Designing a minibinder against a pectinesterase inhibitor domain

Our target was a pectinesterase inhibitor domain-containing protein from the plant subfamily Amygdaloideae. The site was a largely helical surface with a short loop beside it.

Target sequence: MDANLIAQTCNQTPYPDLCVSTLQSDPRSAKADVKGLGIIMVDAVRAKAREANLQVEELIDREPGNTPATNCRLNYSDIFHLHIPDAVEAFPKDDYKSVELAMTNVVTNADSCERGFSGGSPFKDESQALHDVAYVAAAIAKVLRS

The starting binder, 70 residues long: MSEKILAQIRALFPDYDPASIPDYDDGPIDESDKELLQAILDGAAPDNEEGKKDVFEQAVDALRKLMRAQ

Folding the sequences together gives this model.
């Protein structure tokens, strides 16, 4: 593993400690170049989105008329069916501008979901975790563009 | 192959239950999935507990994709 590469990459993101801990939790990071670190981070975005979406669906099941939760469902649908696929498909093409845009859109989706709740959602920790890893993923894609 | 991968997942993530992970049924196995499963077969252990649950979920999902492809 190149701990120097992880630190160097993560220091160019808005959340360096989160970036390092996320990459070090994945066994692929030992042999990854910066592109590989980006792929790992997008996979982490997907995992955080899945975790938050379970909470969204649980809330809708409990409160079927909860309009803020329904808005979150729509935002998470865009994440799973549009933005994550866009990023995944862009990596083999070395299209890091598209990766950056996709992950920036995930950040926007997480924020849009939370804005519907006065004082934050019951799953705001999960929303924040998603926001932060998506922001890190976008920053890594920006590094790869330059 | 899949039996060996599952055994290794259990060994690397002894505190987690594969049955607890929802079946996402979200497409065919891709190169990222294969790289993760290969790293697990090689015995690469995560250094960091904080993200370990997320990696476990990804591993179980990737294994399910592999099993569907066979």
């Amino acid at each position: 593993m190149d701990a120097n590469l992880i630190a160097q990459t993560c220091n160019q993101t808005p959340y360096p400690d989160l970036c390092v801990s996320t990459l070090q939790s994945d066994p692929r990071s030992a042999k990854a170049d910066v592109k590989g670190l980006g792929i790992i981070m997008v996979d982490a975005v997907r995992a955080k989105a899945r975790e938050a979406n379970l909470q969204v669906e649980e809330l809708i099941d409990r409160e079927p008329g909860n309009t803020p939760a329904t808005n979150c469902r729509l935002n998470y649908s865009d994440i799973f069916h549009l933005h994550i696929p866009d990023a995944v498909e862009a990596f083999p093409k070395d299209d890091y501008k598209s990766v950056e845009l996709a992950m920036t859109n995930v950040v926007t989706n997480a924020d849009s979901c939370e804005r519907g709740f006065s004082g934050g959602s019951p799953f705001k920790d999960e929303s924040q975790a998603l926001h932060d890893v998506a922001y890190v993923a976008a920053a890594i894609a920006k590094v790869l563009r330059s | 192959m899949s039996e060996k991968i599952l055994a290794q997942i259990r060994a690397l993530f002894p505190d987690y239950d594969p049955a607890s992970i929802p079946d996402y049924d979200d497409g065919p196995i891709d190169e990222s999935d294969k790289e993760l499963l290969q790293a697990i077969l090689d015995g690469a252990a995560p250094d960091n507990e904080e993200g370990k649950k997320d990696v476990f979920e990804q591993a179980v999902d990737a294994l399910r994709k592999l099993m569907r492809a066979q």

All structures and binding effects here were computed, and none was measured in an experiment.

At one side of the site, the target's loop offered Pro27 and Arg28. Binder Leu36 rested against both, while binder Ser32 hydrogen-bonded to target Arg28 and Asp43. At the other side stood target Arg50, salt-bridged to the binder's Asp26 and Asp61, with binder Tyr24 alongside. Each variant was made from the best design so far.

1. Ala44Glu with Gln58Asn, versus the starting design: the predicted advantage went to the start. Binder Ala44 had touched target Pro27, and Gln58, in the binder's third helix, had lain against target Asp43. The variant could not be placed with confidence. A charge beside proline or a shorter amide might each have been responsible.

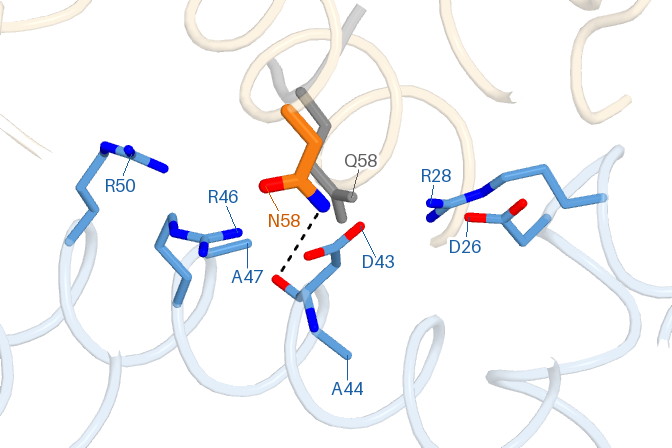
Gln58Asn near target Asp43 and Ala47, with the old side chain gray, the new one orange and target residues blue. Here and below, any dashes link polar atoms that lie close in one sampled model; the description keeps to bonds found in a majority of the models.

2. Glu57Phe weakened predicted affinity for the target. This third-helix glutamate had only grazed target Ala47 and Arg50, yet with phenylalanine no reliable pose emerged. Perhaps a negative charge near that arginine helped even without a salt bridge.

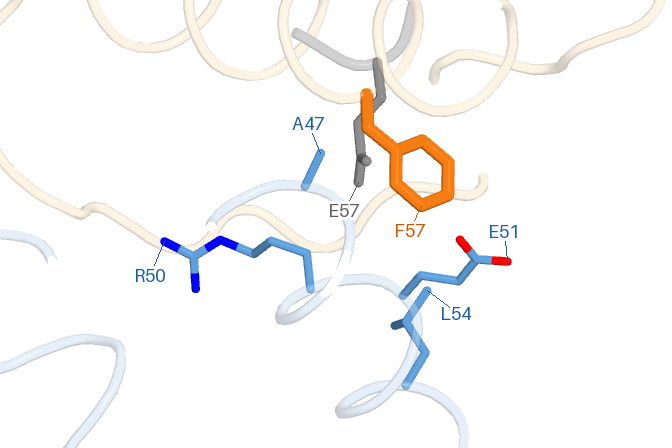
Glu57Phe beside target Ala47, Arg50, Glu51 and Leu54.

3. Once Pro46Val and Gly51Leu were introduced, the design became a weaker binder in the prediction. Both loop residues had lain by target Ser25, the glycine only just reaching it, and their replacements left the pose uncertain. Proline restricts a backbone and glycine permits unusual turns, so either mutation could have reshaped the loop.

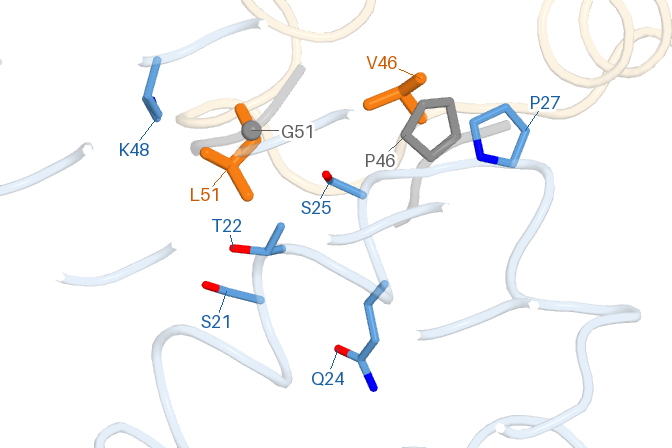
Pro46Val and Gly51Leu near target Gln24, Ser25 and Pro27.

4. The Asp26Tyr variant's computed affinity decreased. Asp26, in a binder loop, had formed a salt bridge with target Arg50, and the variant had no dependable placement. A neutral, bulky ring cannot supply that charge pairing, which was the likely cost.

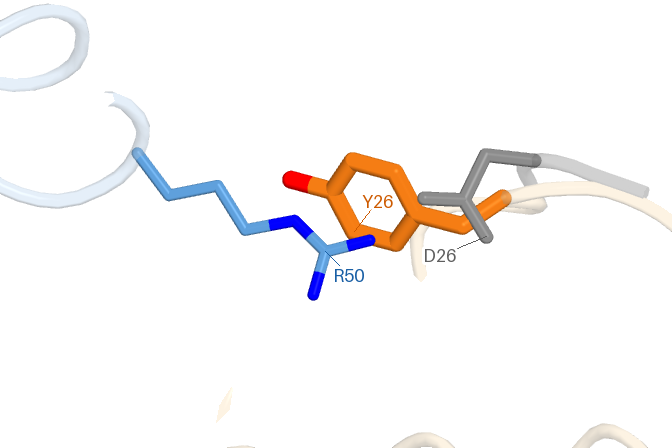
Asp26Tyr and target Arg50, with the variant laid onto the earlier design's pose.

5. The modelled affinity of Ala44Glu with Met67Lys, set against the start, came out behind. Binder Met67, in the third helix, had no lasting target contact, whereas Ala44 had sat on target Pro27. The pose was again unresolved. Suspicion fell on the glutamate shared with the first variant, although it was never tested alone.

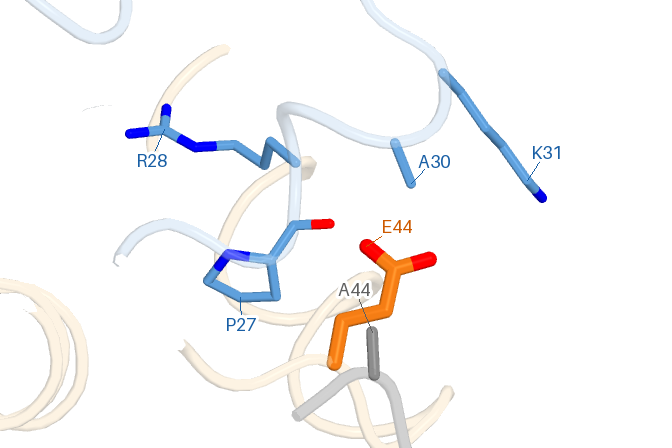
Ala44Glu near target Pro27 and Arg28, overlaid on the earlier design's pose.

6. Asp30Thr versus the starting design: the predicted advantage went to the variant. This binder loop aspartate had brushed target Val88, and threonine made no persistent contact. Elsewhere, binder Asn48 gained a hydrogen bond to target Gln24 while leaving Ser25, and binder Glu50 gained one to target Ser21. Removing a charge near valine may have helped, or the effect may have been indirect. Thr30 was carried forward.

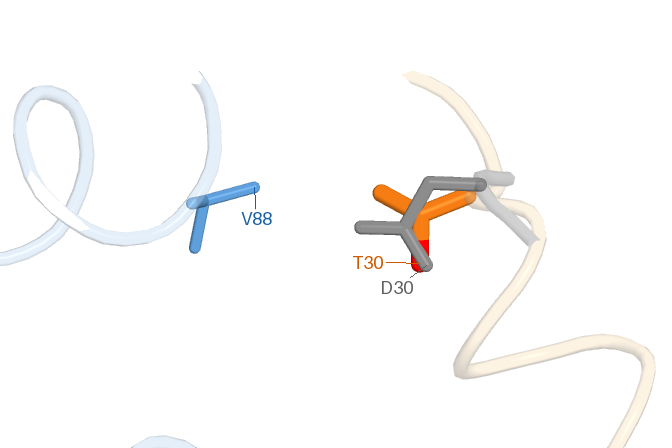
Asp30Thr beside target Val88.

7. Glu57His lowered the expected affinity relative to the best design so far. The glutamate's light touch on target Ala47 and Arg50 gave way to an uncertain pose. Histidine, like phenylalanine, removed the negative charge and added a ring, so either charge or shape could explain both results.

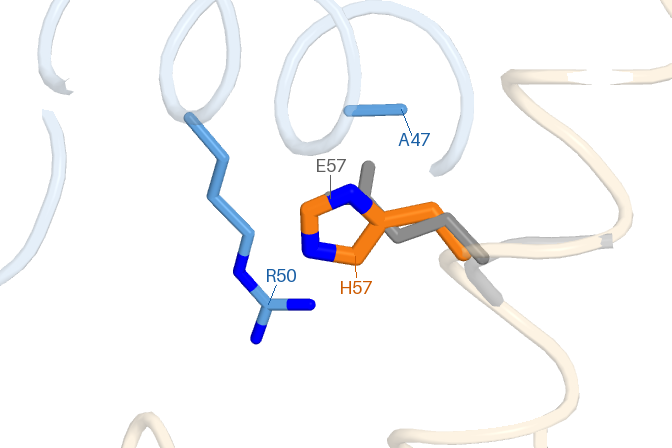
Glu57His beside target Ala47 and Arg50.

8. Once Tyr24Phe and Ser32Ala were introduced, the design was predicted to bind far more weakly. Binder Tyr24 had leaned on target Arg50, and Ser32, in the binder's second helix, had hydrogen-bonded to target Arg28 and Asp43. No convincing pose remained. Each mutation removed a hydroxyl; the serine's had an evident role, but their effects were not separated.

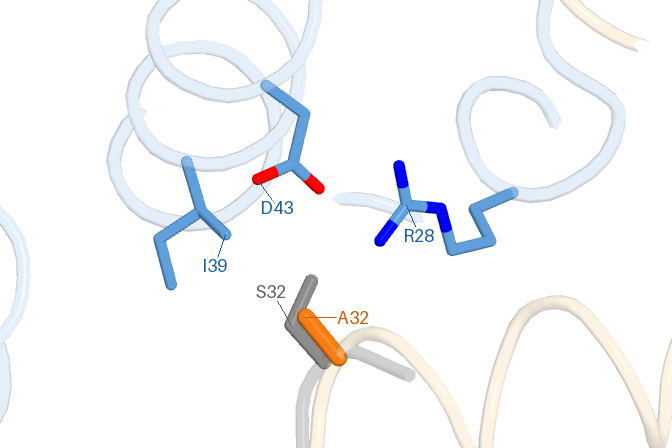
Ser32Ala near target Arg28, Ile39 and Asp43.

9. With Gln8Lys and Gln58Phe, predicted affinity increased greatly. Position 8, in the binder's first helix, had no steady contact before or after. Phe58 kept the contact with target Asp43 and extended to Ala47, whose methyl group plausibly suited a nonpolar ring. Salt bridges appeared from binder Asp26 to target Arg46 and from binder Lys53 to target Glu51, although binder Ser32 and Asp47 lost hydrogen bonds. Phe58 seemed the likelier contributor, but was not isolated. Both mutations were kept.

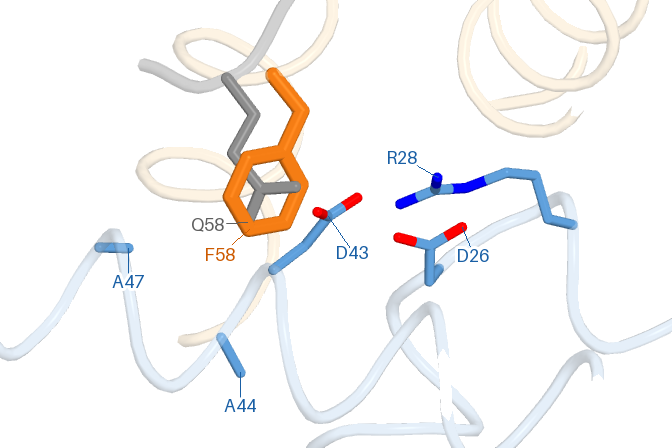
Gln58Phe near target Asp43, Ala44 and Ala47.

10. The computed affinity of the Met67Glu variant, set against the best design so far, came out about even. Neither side chain engaged the target steadily, which probably explained why the added charge mattered little. Methionine stayed.

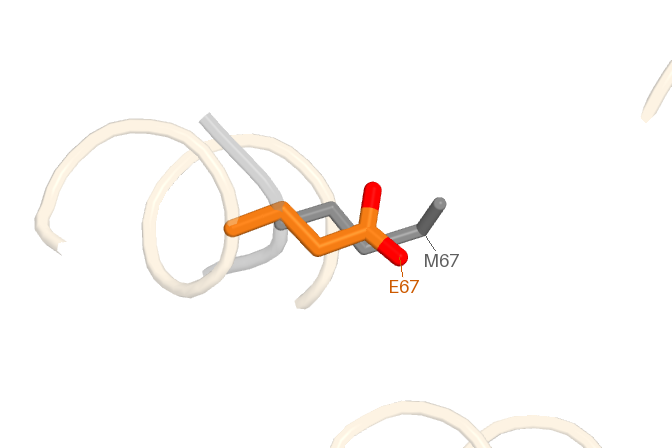
Met67Glu, with no target residue close enough to be drawn.

11. Lys4Glu with Phe58Gln, versus the best design so far: a large predicted advantage to the existing design. Binder position 4 had no stable target contact in either form. The restored Gln58 touched target Asp43 but no longer Ala47, and binder Asp26 lost its bridge to target Arg46, though binder Ser32 recovered hydrogen bonds. Losing the ring was a plausible cause, but the charge reversal in the first helix could also have contributed.

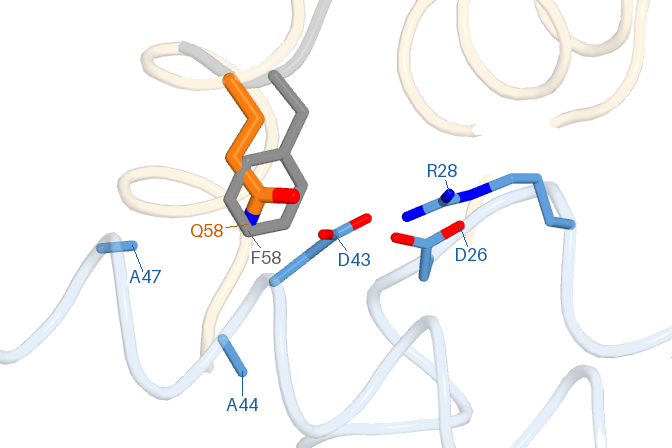
Phe58Gln near target Arg28, Asp43 and Ala47.

12. Lys4Glu, Ile21Val and Phe58Gln together improved predicted affinity over the best design so far. Only Ile21Val distinguished this variant from the previous one, so in this background a slightly smaller loop side chain made the difference. Yet neither isoleucine nor valine held a target contact. Binder Gln58 now reached target Ala47 as well as Asp43, binder Pro22 met target Leu54, and binder Asp26 met target Phe80 while giving up Arg46. Valine may have let the loop settle differently, though the contacts did not show how. All three mutations were carried forward.

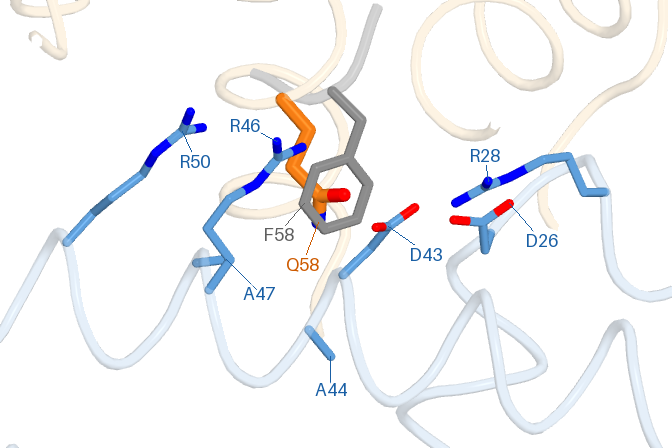
Phe58Gln near target Asp43, Arg46, Ala47 and Arg50.

13. Once Asp26Tyr, Glu50Tyr and Lys65Gln were introduced, modelled binding became far weaker. Binder Asp26 had paired with target Arg50 and touched Phe80, while binder Glu50 had skimmed target Ser21 and Ser25. Binder Lys65 had sat near the like charges of target Arg46 and Arg50. No trustworthy pose was found. Any relief from neutralizing the lysine was apparently outweighed, perhaps by the missing aspartate.

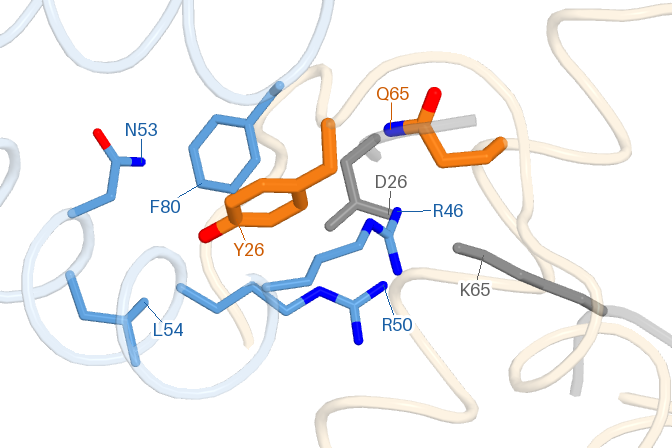
Asp26Tyr and Lys65Gln near target Arg46, Arg50 and Phe80.

14. With Glu35Lys, Leu36Phe and Val55Trp, expected affinity decreased sharply. All three binder residues had faced the target's loop region: Glu35 just reached its Arg28, Leu36 covered its Pro27 and Arg28, and Val55 met its Ser25 and Asp26. The variant's placement was uncertain. Larger rings might have crowded this patch, and lysine might have repelled the arginine.

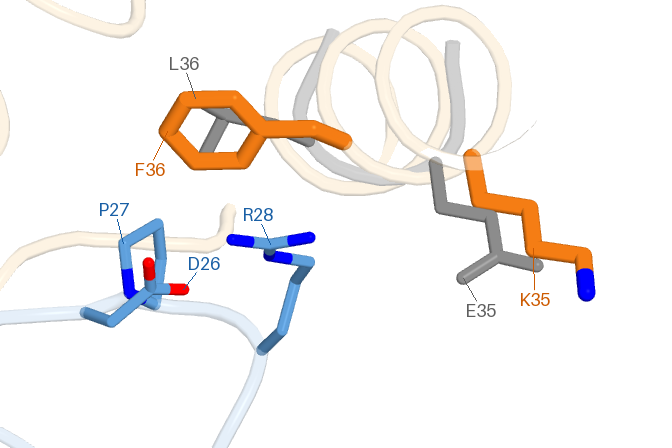
Leu36Phe and Glu35Lys by target Asp26, Pro27 and Arg28, overlaid on the earlier design's pose.

15. The predicted affinity of Asp26Tyr with Gln58His, set against the best design so far, came out far behind. Binder Asp26 had engaged target Arg50 and Phe80, and binder Gln58 had met target Asp43 and Ala47. Neither replacement could be placed reliably. Tyrosine had already been unfavorable alone, so histidine's share remained unknown.

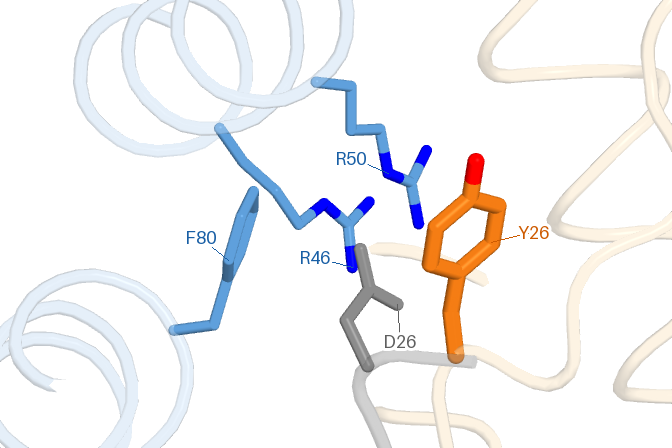
Asp26Tyr near target Arg46, Arg50 and Phe80, overlaid on the earlier design's pose.

16. Gln58Asn alone, versus the best design so far: the computed advantage lay heavily with glutamine. Asparagine, shorter by one methylene, hydrogen-bonded to the backbone of target Asp43 but lost Ala47, and the binder shifted. Its Val21 and Pro22 moved against target Arg50, while its Asp26 lost the salt bridge there and its Ser32 lost the bond to target Asp43. The new contacts apparently could not repay what the shift had cost.

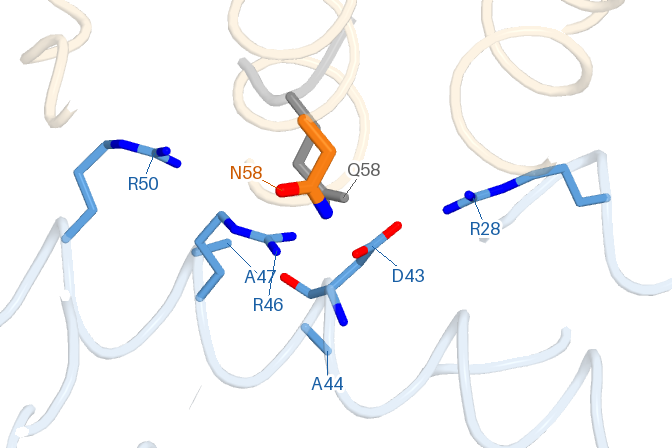
Gln58Asn near target Asp43, Ala47 and Arg50.

17. Ser32Glu, Asp33Glu and Gln58Ile together greatly weakened predicted affinity. Binder Ser32 had bonded to target Arg28 and Asp43, binder Asp33 had formed a salt bridge with target Arg46, and binder Gln58 had spanned target Asp43 and Ala47. No clear pose emerged. Glutamate at 32 could have repelled target Asp43, but the longer acid at 33 or the branched isoleucine might also have fitted poorly.

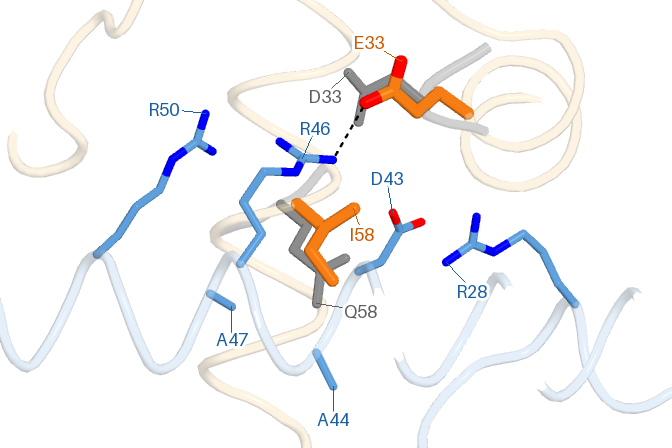
Gln58Ile and Asp33Glu near target Asp43, Arg46 and Ala47.

The best design overall was variant 12, predicted to bind far better than the start. It carried Lys4Glu, Gln8Lys, Ile21Val and Asp30Thr, with position 58 back at glutamine.

Final sequence: MSEEILAKIRALFPDYDPASVPDYDDGPITESDKELLQAILDGAAPDNEEGKKDVFEQAVDALRKLMRAQ

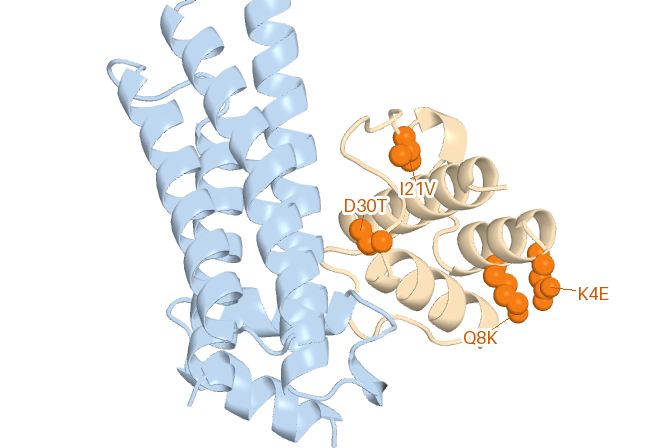
The final complex, with the target pale blue, the binder pale orange and side chains that differ from the start as orange spheres.

So what did this target want? The predictions favored acidic binder residues facing its positive charges: Asp26 and Asp61 at target Arg50, Asp33 at target Arg46, and Asp54 at target Lys48. Of these, only Asp26 was tested alone. Around the target's loop, they favored keeping the binder's small hydrogen-bonding Ser32 and its nonpolar Leu36, Ala44, Pro46 and Val55, though that evidence came from combined mutations.

At binder position 58, they favored a side chain reaching both target Asp43 and Ala47, as phenylalanine did in one background and glutamine did in the presence of binder Val21. Small changes in the binder's loop mattered too: Val21 seemed to act indirectly, and Thr30 rested on target Val88 in the final model. The changes to avoid in the binder, on these predictions, were tyrosine at 26, rings in place of Glu57, asparagine at 58 and, less certainly, added bulk or charge against the target's loop.